The target was GroES, the bacterial co-chaperonin that caps the GroEL folding chamber. The site was made largely of loops, with some strand and short helical segments, and was bound in the models by a 93-residue minibinder with two helices.

Target sequence: MKSLTEIQPLFDNVLIKPLNAEQKTTSGIVLPDSAKEKPQQGEVMAVGPGGTDEKGKQISMVLKVGDIVLYKKWGGNEIKVGNEEWIILEQKDIMAKVRK

Starting binder: SKRKKDLLIVNRFYLSQQKKNLREAKGDEKYFKKLLKKIEKKLKKAKSKKKKKKLKAQKKEGKEYYILQKAKIRVARGRIKEYKERIRRVLAS

A model of the two together, with the target as the first chain:
Amino acid sequence: MKSLTEIQPLFDNVLIKPLNAEQKTTSGIVLPDSAKEKPQQGEVMAVGPGGTDEKGKQISMVLKVGDIVLYKKWGGNEIKVGNEEWIILEQKDIMAKVRK
Amino acid sequence: SKRKKDLLIVNRFYLSQQKKNLREAKGDEKYFKKLLKKIEKKLKKAKSKKKKKKLKAQKKEGKEYYILQKAKIRVARGRIKEYKERIRRVLAS
């Protein structure tokens, strides 16, 4: 398995590479960079081992590297990987797998 | 312990990211508030139907982004509170 081993998610966290969506306004207003729409779809690049959360709840991982997923809007925590911005978030913020 | 250390690392990272998100959303809220004021001023001066239609579309889209920033602020504040509480629990354990 080839992966970026520099970033190994802990517990139930998942590293996601966003699939870029074209950001356009329909009316022509100018958007600040931070307000540009962020994708809610991405590829799983690394998966944490699961385990016990801070309340003692056991969590098993159901996501795998390569899965294409939908995740909650505004739920991600951005990490810069090279010239790209990837997202790390908890598995519970993944809503669905979208591709087989 | 290693587990305690790792929990602190994860939750402190999430806290830092949500503080950044809050700052950005607050700035964007102000940006769109000012944008909407400018659009409204232009609408009062506009005389052609074509110009009014364009400005009304800009106002509608700008208002959607403004409301979105207020929602982002609310979410970020709630998450900051949650991560701070998680950190406190870990440190007290």

The site took in a loop from Thr25 to Pro32, followed by Ser34 and Ala35; the stretch from Trp74 to Glu78; a hydrophobic patch at Leu10 and Phe11; and acidic residues including Glu54 and Glu90. All structures and binding outcomes here were computed, not measured. Each variant was built on and compared with the template, the best design up to that point, and every substitution was in the binder.

## Variant 1: Y31L

Binder Tyr31, in the first helix, packed against target Val30 and Pro32 and hydrogen-bonded to the Val30 backbone. Carrying Y31L, the complex was predicted to be less stable than the template. The model gave no reliable pose, so the new contacts could not be read. Leucine lacks both the ring and the hydroxyl, and either may have helped hold this loop.

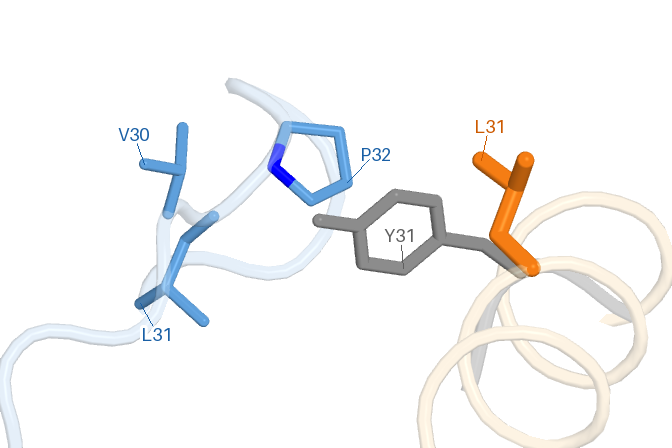
Y31L beside target Val30, Leu31 and Pro32, with the old side chain in gray, the new one in orange and target residues in blue. In every panel, a dashed line is a polar contact in that particular model; the discussion ignores those that don't recur across predictions.

## Variant 2: K38R + E61D

Binder Lys38 had no consistent target contact. Glu61, in the second helix, lay against target Thr25, Ser27 and Ile29 and hydrogen-bonded to Thr26 and Ser27. With K38R + E61D applied, binding was expected to persist about unchanged. Arg38 stayed out of the interface, while Asp61 gave up Thr25 but still bonded to Thr26 and Ser27, suggesting that a shorter acid could serve. Binder Asp28 lost its packing on target Ser34 and Ala35. Neither substitution was kept.

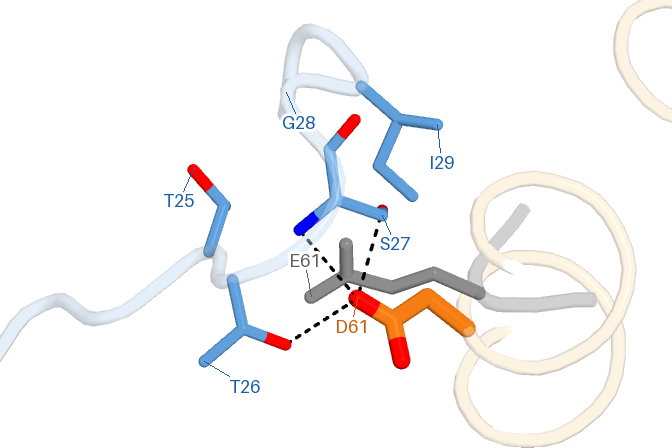
E61D beside the target loop from Thr25 to Ile29.

## Variant 3: Q17L

Binder Gln17, in the first helix, rested on target Asn77. The model gave reason to expect that Q17L made binding neither stronger nor weaker. Leucine met the same residue, while binder Phe13 lost touch with it. A nonpolar side chain apparently gained little against this polar partner, and the template stood.

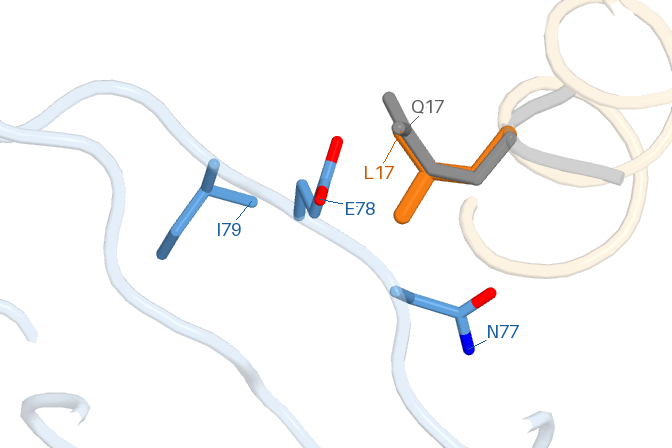
Q17L near target Asn77, Glu78 and Ile79.

## Variant 4: Q17N + V75F

Binder Gln17 touched target Asn77, and Val75, in the second helix, touched target Trp74. When Q17N + V75F was modeled, the complex was stabilized. Asn17 remained on Asn77, and Phe75 covered target Gly75 as well as Trp74. An aromatic ring could suit a tryptophan next to exposed glycine backbone, but neither substitution was tested alone, so the credit could not be divided. This variant became the template.

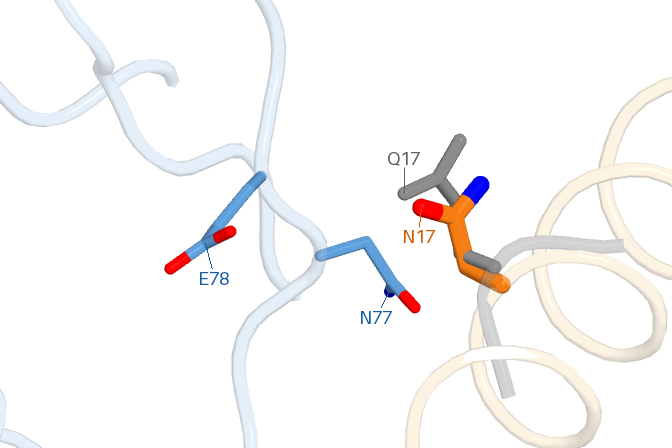
Q17N beside target Asn77 and Glu78.

## Variant 5: L7M

Binder Leu7, early in the first helix, packed against target Phe11 and Glu54. Carrying L7M, the modeled complex appeared about as stable as the template. Methionine kept the same partners, so either flexible hydrophobic side chain seemed able to fill the space. Leu7 was retained.

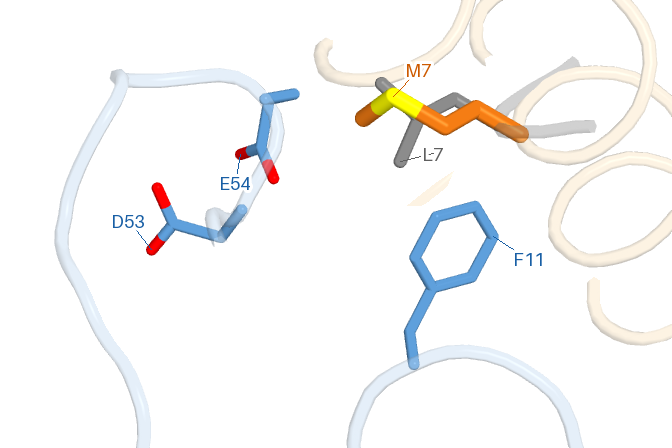
L7M near target Phe11, Asp53 and Glu54.

## Variant 6: Y31A + R89N

Binder Tyr31 held target Val30 and Pro32. Arg89, late in the second helix, formed a salt bridge with target Glu54 and lay against the like-charged Lys55. With Y31A + R89N applied, binding was predicted to weaken, and the binder could not be placed with confidence. Losing the tyrosine might have been enough, as with Y31L, so the cost of removing the salt bridge remained unknown. The pair was discarded.

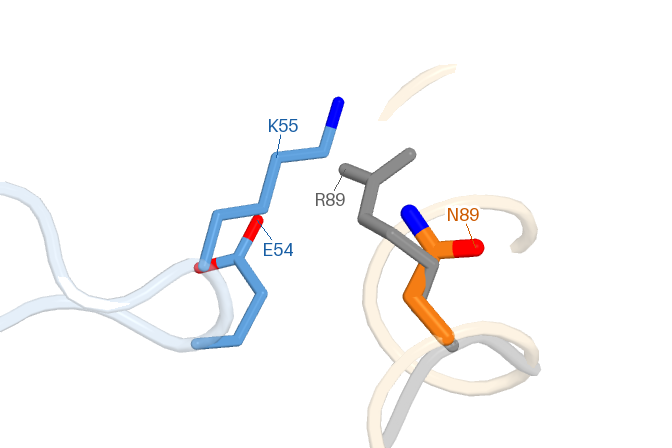
R89N beside target Glu54 and Lys55.

## Variant 7: E82Q

Binder Glu82, in the second helix, only grazed target Lys92. There was reason to expect that E82Q left binding much as it was. Glutamine was just as peripheral, which probably explained why the lost charge mattered little. A salt bridge appeared elsewhere, between binder Lys20 and target Glu78, but the template did not change.

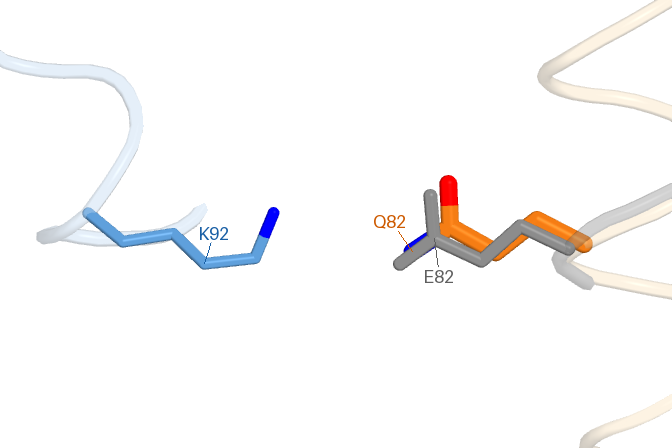
E82Q near target Lys92.

## Variant 8: K70I

Binder Lys70, in the second helix, made no lasting contact with the target. When K70I was modeled, the complex was essentially unaffected. Isoleucine found no partner either, so its hydrophobic surface presumably had nothing on the target to cover. Lys70 stayed.

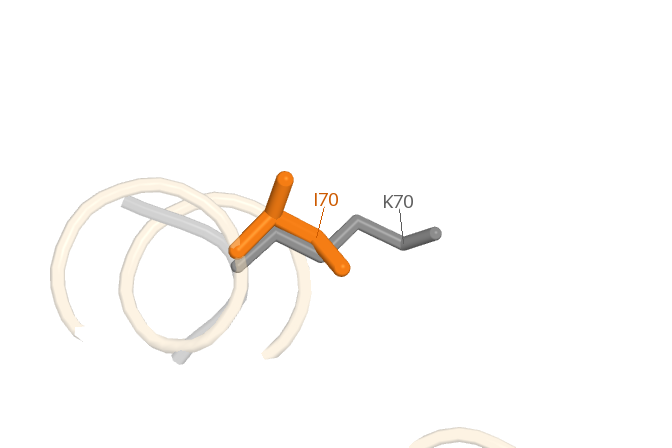
K70I, with no target residue near enough to be drawn.

## Variant 9: F75Y

Binder Phe75 lay over target Trp74 and Gly75. Carrying F75Y, the complex was predicted to match the template in stability. Tyrosine packed on the same residues, and binder Arg79 gained a salt bridge to target Glu90. The shared ring seemed to do the work at this position, with no evident use for the hydroxyl. Phe75 was kept.

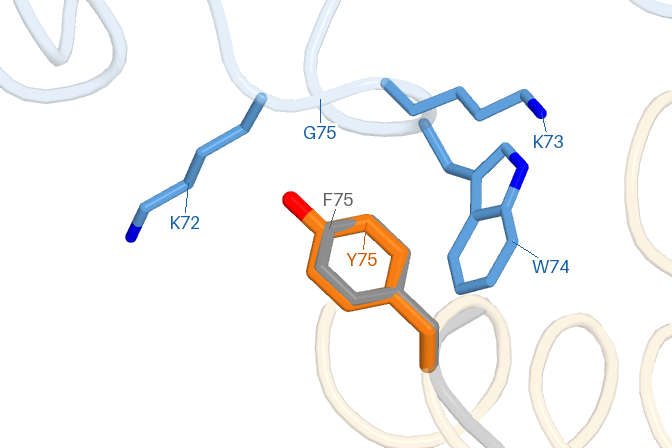
F75Y beside target Lys72, Lys73, Trp74 and Gly75.

## Variant 10: N17F

Binder Asn17 rested on target Asn77. With N17F applied, the computed binding held roughly level. The ring extended to target Gly76, and nearby contacts shifted. Binder Tyr14 left target Asn77 for Leu89 and the Glu90 backbone, and binder Gln18 bonded to the target's Trp74 backbone. Farther off, binder Tyr65 lost a hydrogen bond to target Gln23. Gains and losses may have canceled, and Asn17 remained.

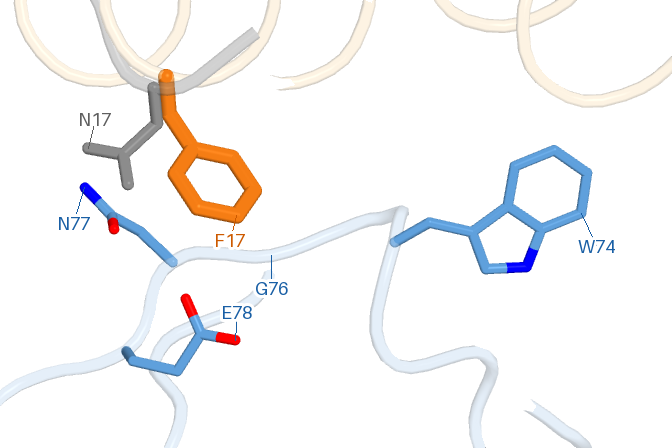
N17F near target Trp74, Gly76, Asn77 and Glu78.

## Variant 11: K72R

Binder Lys72, in the second helix, packed along target Trp74. The prediction gave reason to expect that K72R made binding stronger. Arginine kept that packing and added a hydrogen bond to the backbone of target Ser34, although binder Tyr65 lost its bond to target Gln23. The longer reach of the guanidinium group probably let one side chain tie together separate parts of the site. K72R entered the template.

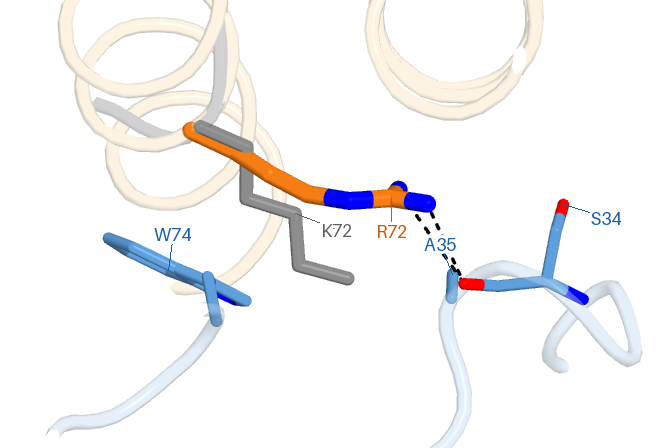
K72R among target Ser34, Ala35 and Trp74.

## Variant 12: R72Q

Binder Arg72 spanned target Trp74 and the Ser34 backbone. When R72Q was modeled, the complex was destabilized. Glutamine still touched Trp74 but made no bond to Ser34. Lysine had also lacked that bond and also trailed arginine, which supported the inference that reaching Ser34 mattered. Arg72 was retained.

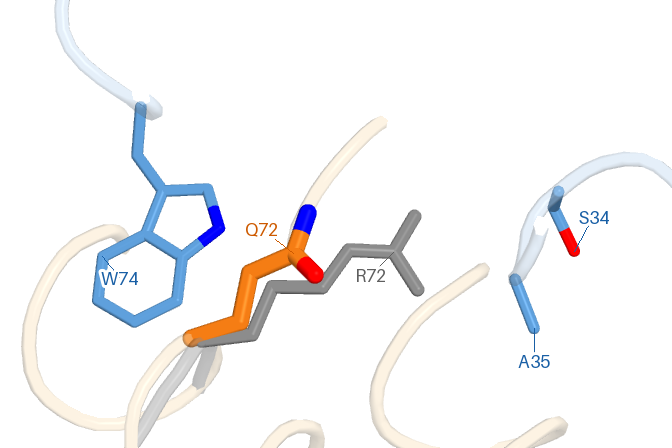
R72Q near target Ser34, Ala35 and Trp74.

## Variant 13: Y31E

Binder Tyr31 still lay on target Val30 and Pro32, bonded to the Val30 backbone. Carrying Y31E, the modeled complex appeared less stable than the template. Glutamate made no dependable target contact. Elsewhere, binder Tyr65 gained packing on target Ile29, and binder Tyr14 lost its packing on target Asn13. Like leucine and alanine, glutamate probably could not supply a broad nonpolar face together with a hydrogen-bond donor. Tyr31 stayed.

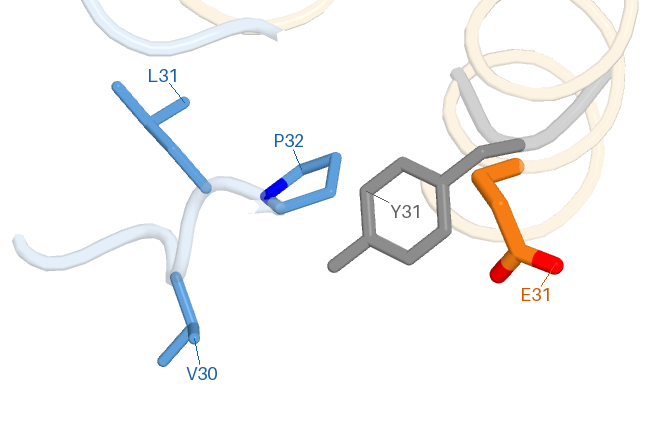
Y31E beside target Val30, Leu31 and Pro32.

## Variant 14: Q18K

Binder Gln18, in the first helix, only brushed target Trp74, Gly76 and Asn77. With Q18K applied, binding was predicted to strengthen. Lysine hydrogen-bonded to the Gly76 backbone and to Asn77, and the neighboring binder Asn17 gained a hydrogen bond to target Glu78. A long side chain ending in a charged donor likely reached oxygens that glutamine had not engaged. This variant became the template.

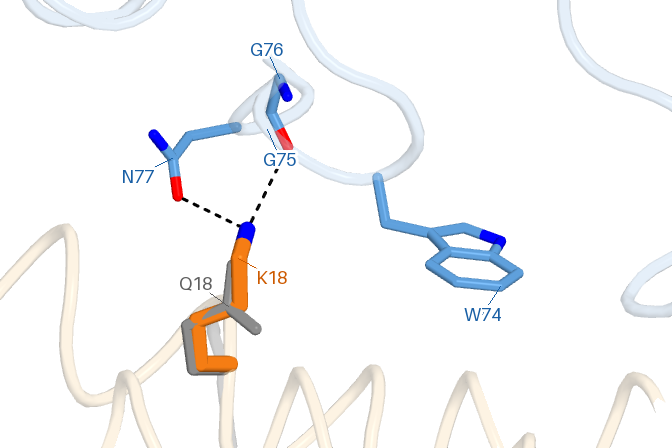
Q18K beside the target stretch from Trp74 to Asn77.

## Variant 15: K18L

Binder Lys18 was hydrogen-bonded to target Gly76 and Asn77. There was reason to expect that K18L made binding far weaker. Leucine had no regular contact with the target, and binder Asn17 lost its bond to target Glu78. A new hydrogen bond from binder Tyr83 to target Glu90 did not compensate. The spot seemed to call for a polar donor, which leucine, unlike lysine or glutamine, could not offer. Lys18 was kept.

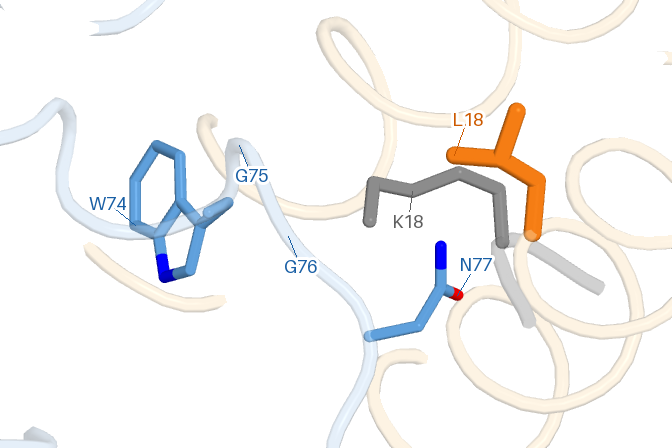
K18L near target Trp74, Gly75, Gly76 and Asn77.

## Variant 16: E24L

Binder Glu24, in the first helix, leaned on target Ser34. When E24L was modeled, the stability of the complex hardly moved. Leucine made the same contact, and binder Asn21 picked up a hydrogen bond to target Glu78. The contact with Ser34 apparently did not depend on charge. The substitution was not carried forward.

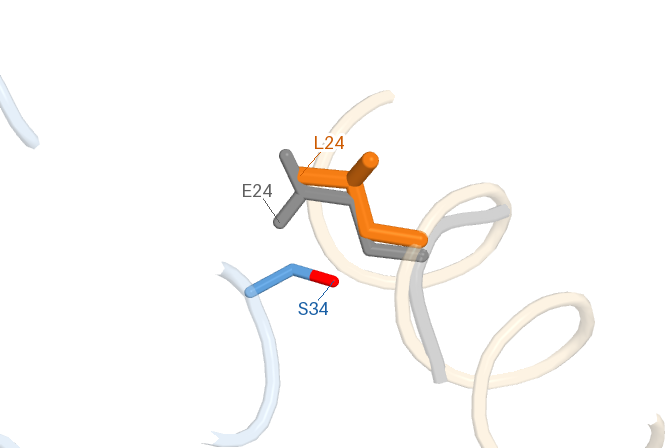
E24L beside target Ser34.

## Variant 17: A71Q

Binder Ala71, in the second helix, touched target Trp74. Carrying A71Q, the complex was computed to be about as stable as the template. Glutamine also touched Trp74 and found no hydrogen-bond partner, suggesting room for a larger side chain but little reward for this one. Ala71 remained.

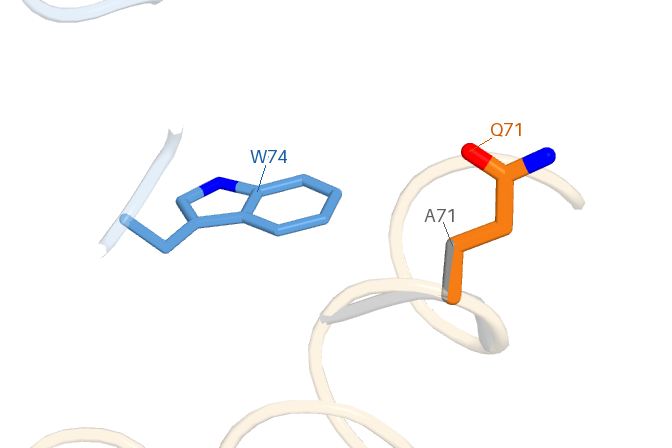
A71Q beside target Trp74.

## Variant 18: K2E + L68Q

Binder Lys2, at the start of the first helix, had no settled target contact, while Leu68, in the second, packed against target Trp74. With K2E + L68Q applied, binding was expected to stay much the same. Glu2 remained clear of the target, and Gln68 kept the Trp74 contact, so this edge of the ring seemed to tolerate a polar neighbor. Binder Glu82 came close to the like-charged target Glu90. Neither substitution was adopted.

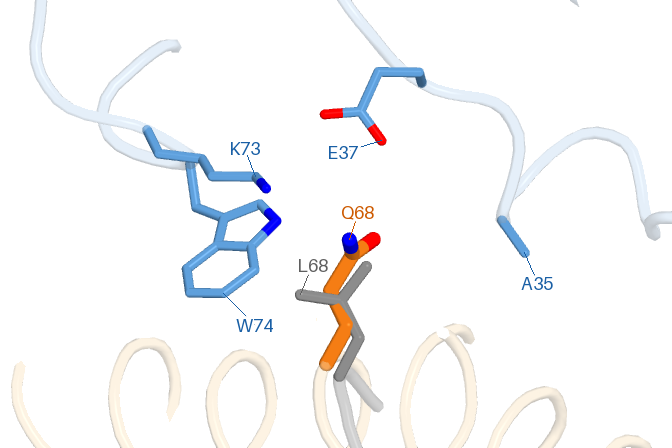
L68Q near target Ala35, Glu37, Lys73 and Trp74.

## Variant 19: K19Q + E61D

Binder Lys19, in the first helix, had no persistent target contact. Glu61 packed on target Thr25, Ser27 and Ile29 and hydrogen-bonded to Thr26 and Ser27. The model gave reason to expect that K19Q + E61D made binding stronger. Gln19 stayed out of the interface, and Asp61 kept only its bonding to Ser27 and packing on Ile29. These contacts did not explain the gain. E61D had been neutral alongside K38R on an earlier template, and neither present substitution was tested alone. Both were carried forward.

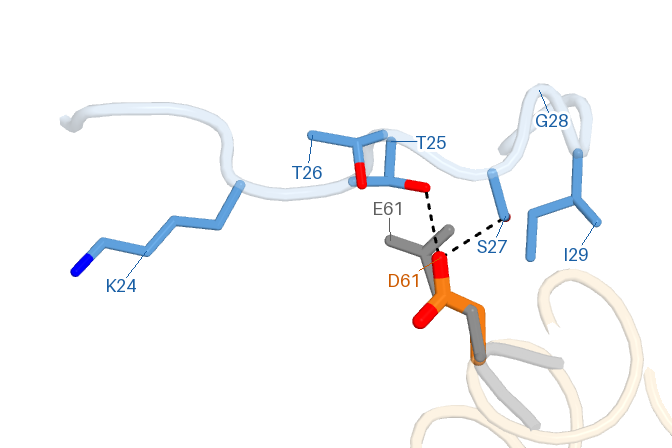
E61D beside the target loop from Lys24 to Ile29.

## The final design

The best design was variant 19, carrying Q17N + Q18K + K19Q + E61D + K72R + V75F. It was predicted to bind far better than the starting design, and its interface was modeled with confidence.

Final binder: SKRKKDLLIVNRFYLSNKQKNLREAKGDEKYFKKLLKKIEKKLKKAKSKKKKKKLKAQKKDGKEYYILQKARIRFARGRIKEYKERIRRVLAS

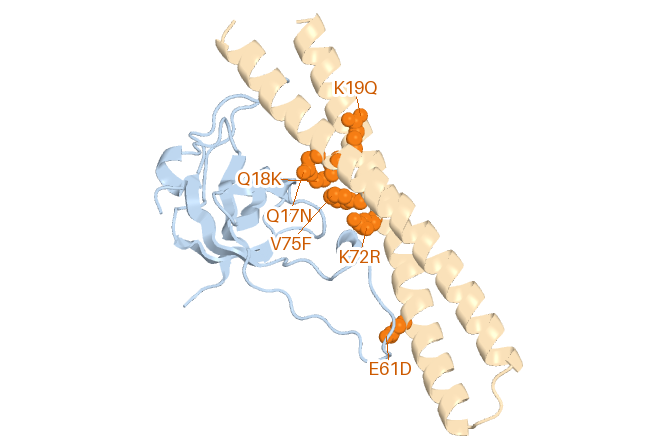
The whole final complex, with the target in pale blue, the binder in pale orange and side chains that differ from the start as orange spheres.

## What the predictions favored

The clearest preferences were for binder side chains that could donate hydrogen bonds to the target's backbone. The predictions favored lysine at 18, reaching target Gly76 and Asn77; arginine at 72, lying on Trp74 and bonding to Ser34; and tyrosine at 31, covering Val30 and Pro32. They argued against leucine at 18 above all, against glutamine or lysine at 72, and against leucine, glutamate and probably alanine at 31.

At binder position 75, phenylalanine and tyrosine served equally over target Trp74 and Gly75, and at 61 either acid could bond to target Ser27. Phe75 and Asp61, like Asn17 and Gln19, were adopted only in paired substitutions, so their individual worth remained uncertain. Binder positions 7, 17, 24, 68 and 71 tolerated the alternatives tried, and changes away from or at the fringe of the interface, at 70 and 82, brought no predicted gain.

The rest of the modeled interface was never probed by single substitutions. On the binder's hydrophobic face, Val10 met target Leu10 and Phe11, Phe13 met Ile88, and Phe32, Leu35 and Tyr65 covered the loop around Ile29 and Leu31. Among its polar contacts, Tyr14 bonded to target Asn13, Asp28 to Ser34 and Ala35, and Gln58 to Ser27, while Arg79, Arg86 and Arg89 paired with target Asp93, Glu90 and Glu54, respectively. These contacts are reasonable to preserve, though the predictions did not establish how much each contributed.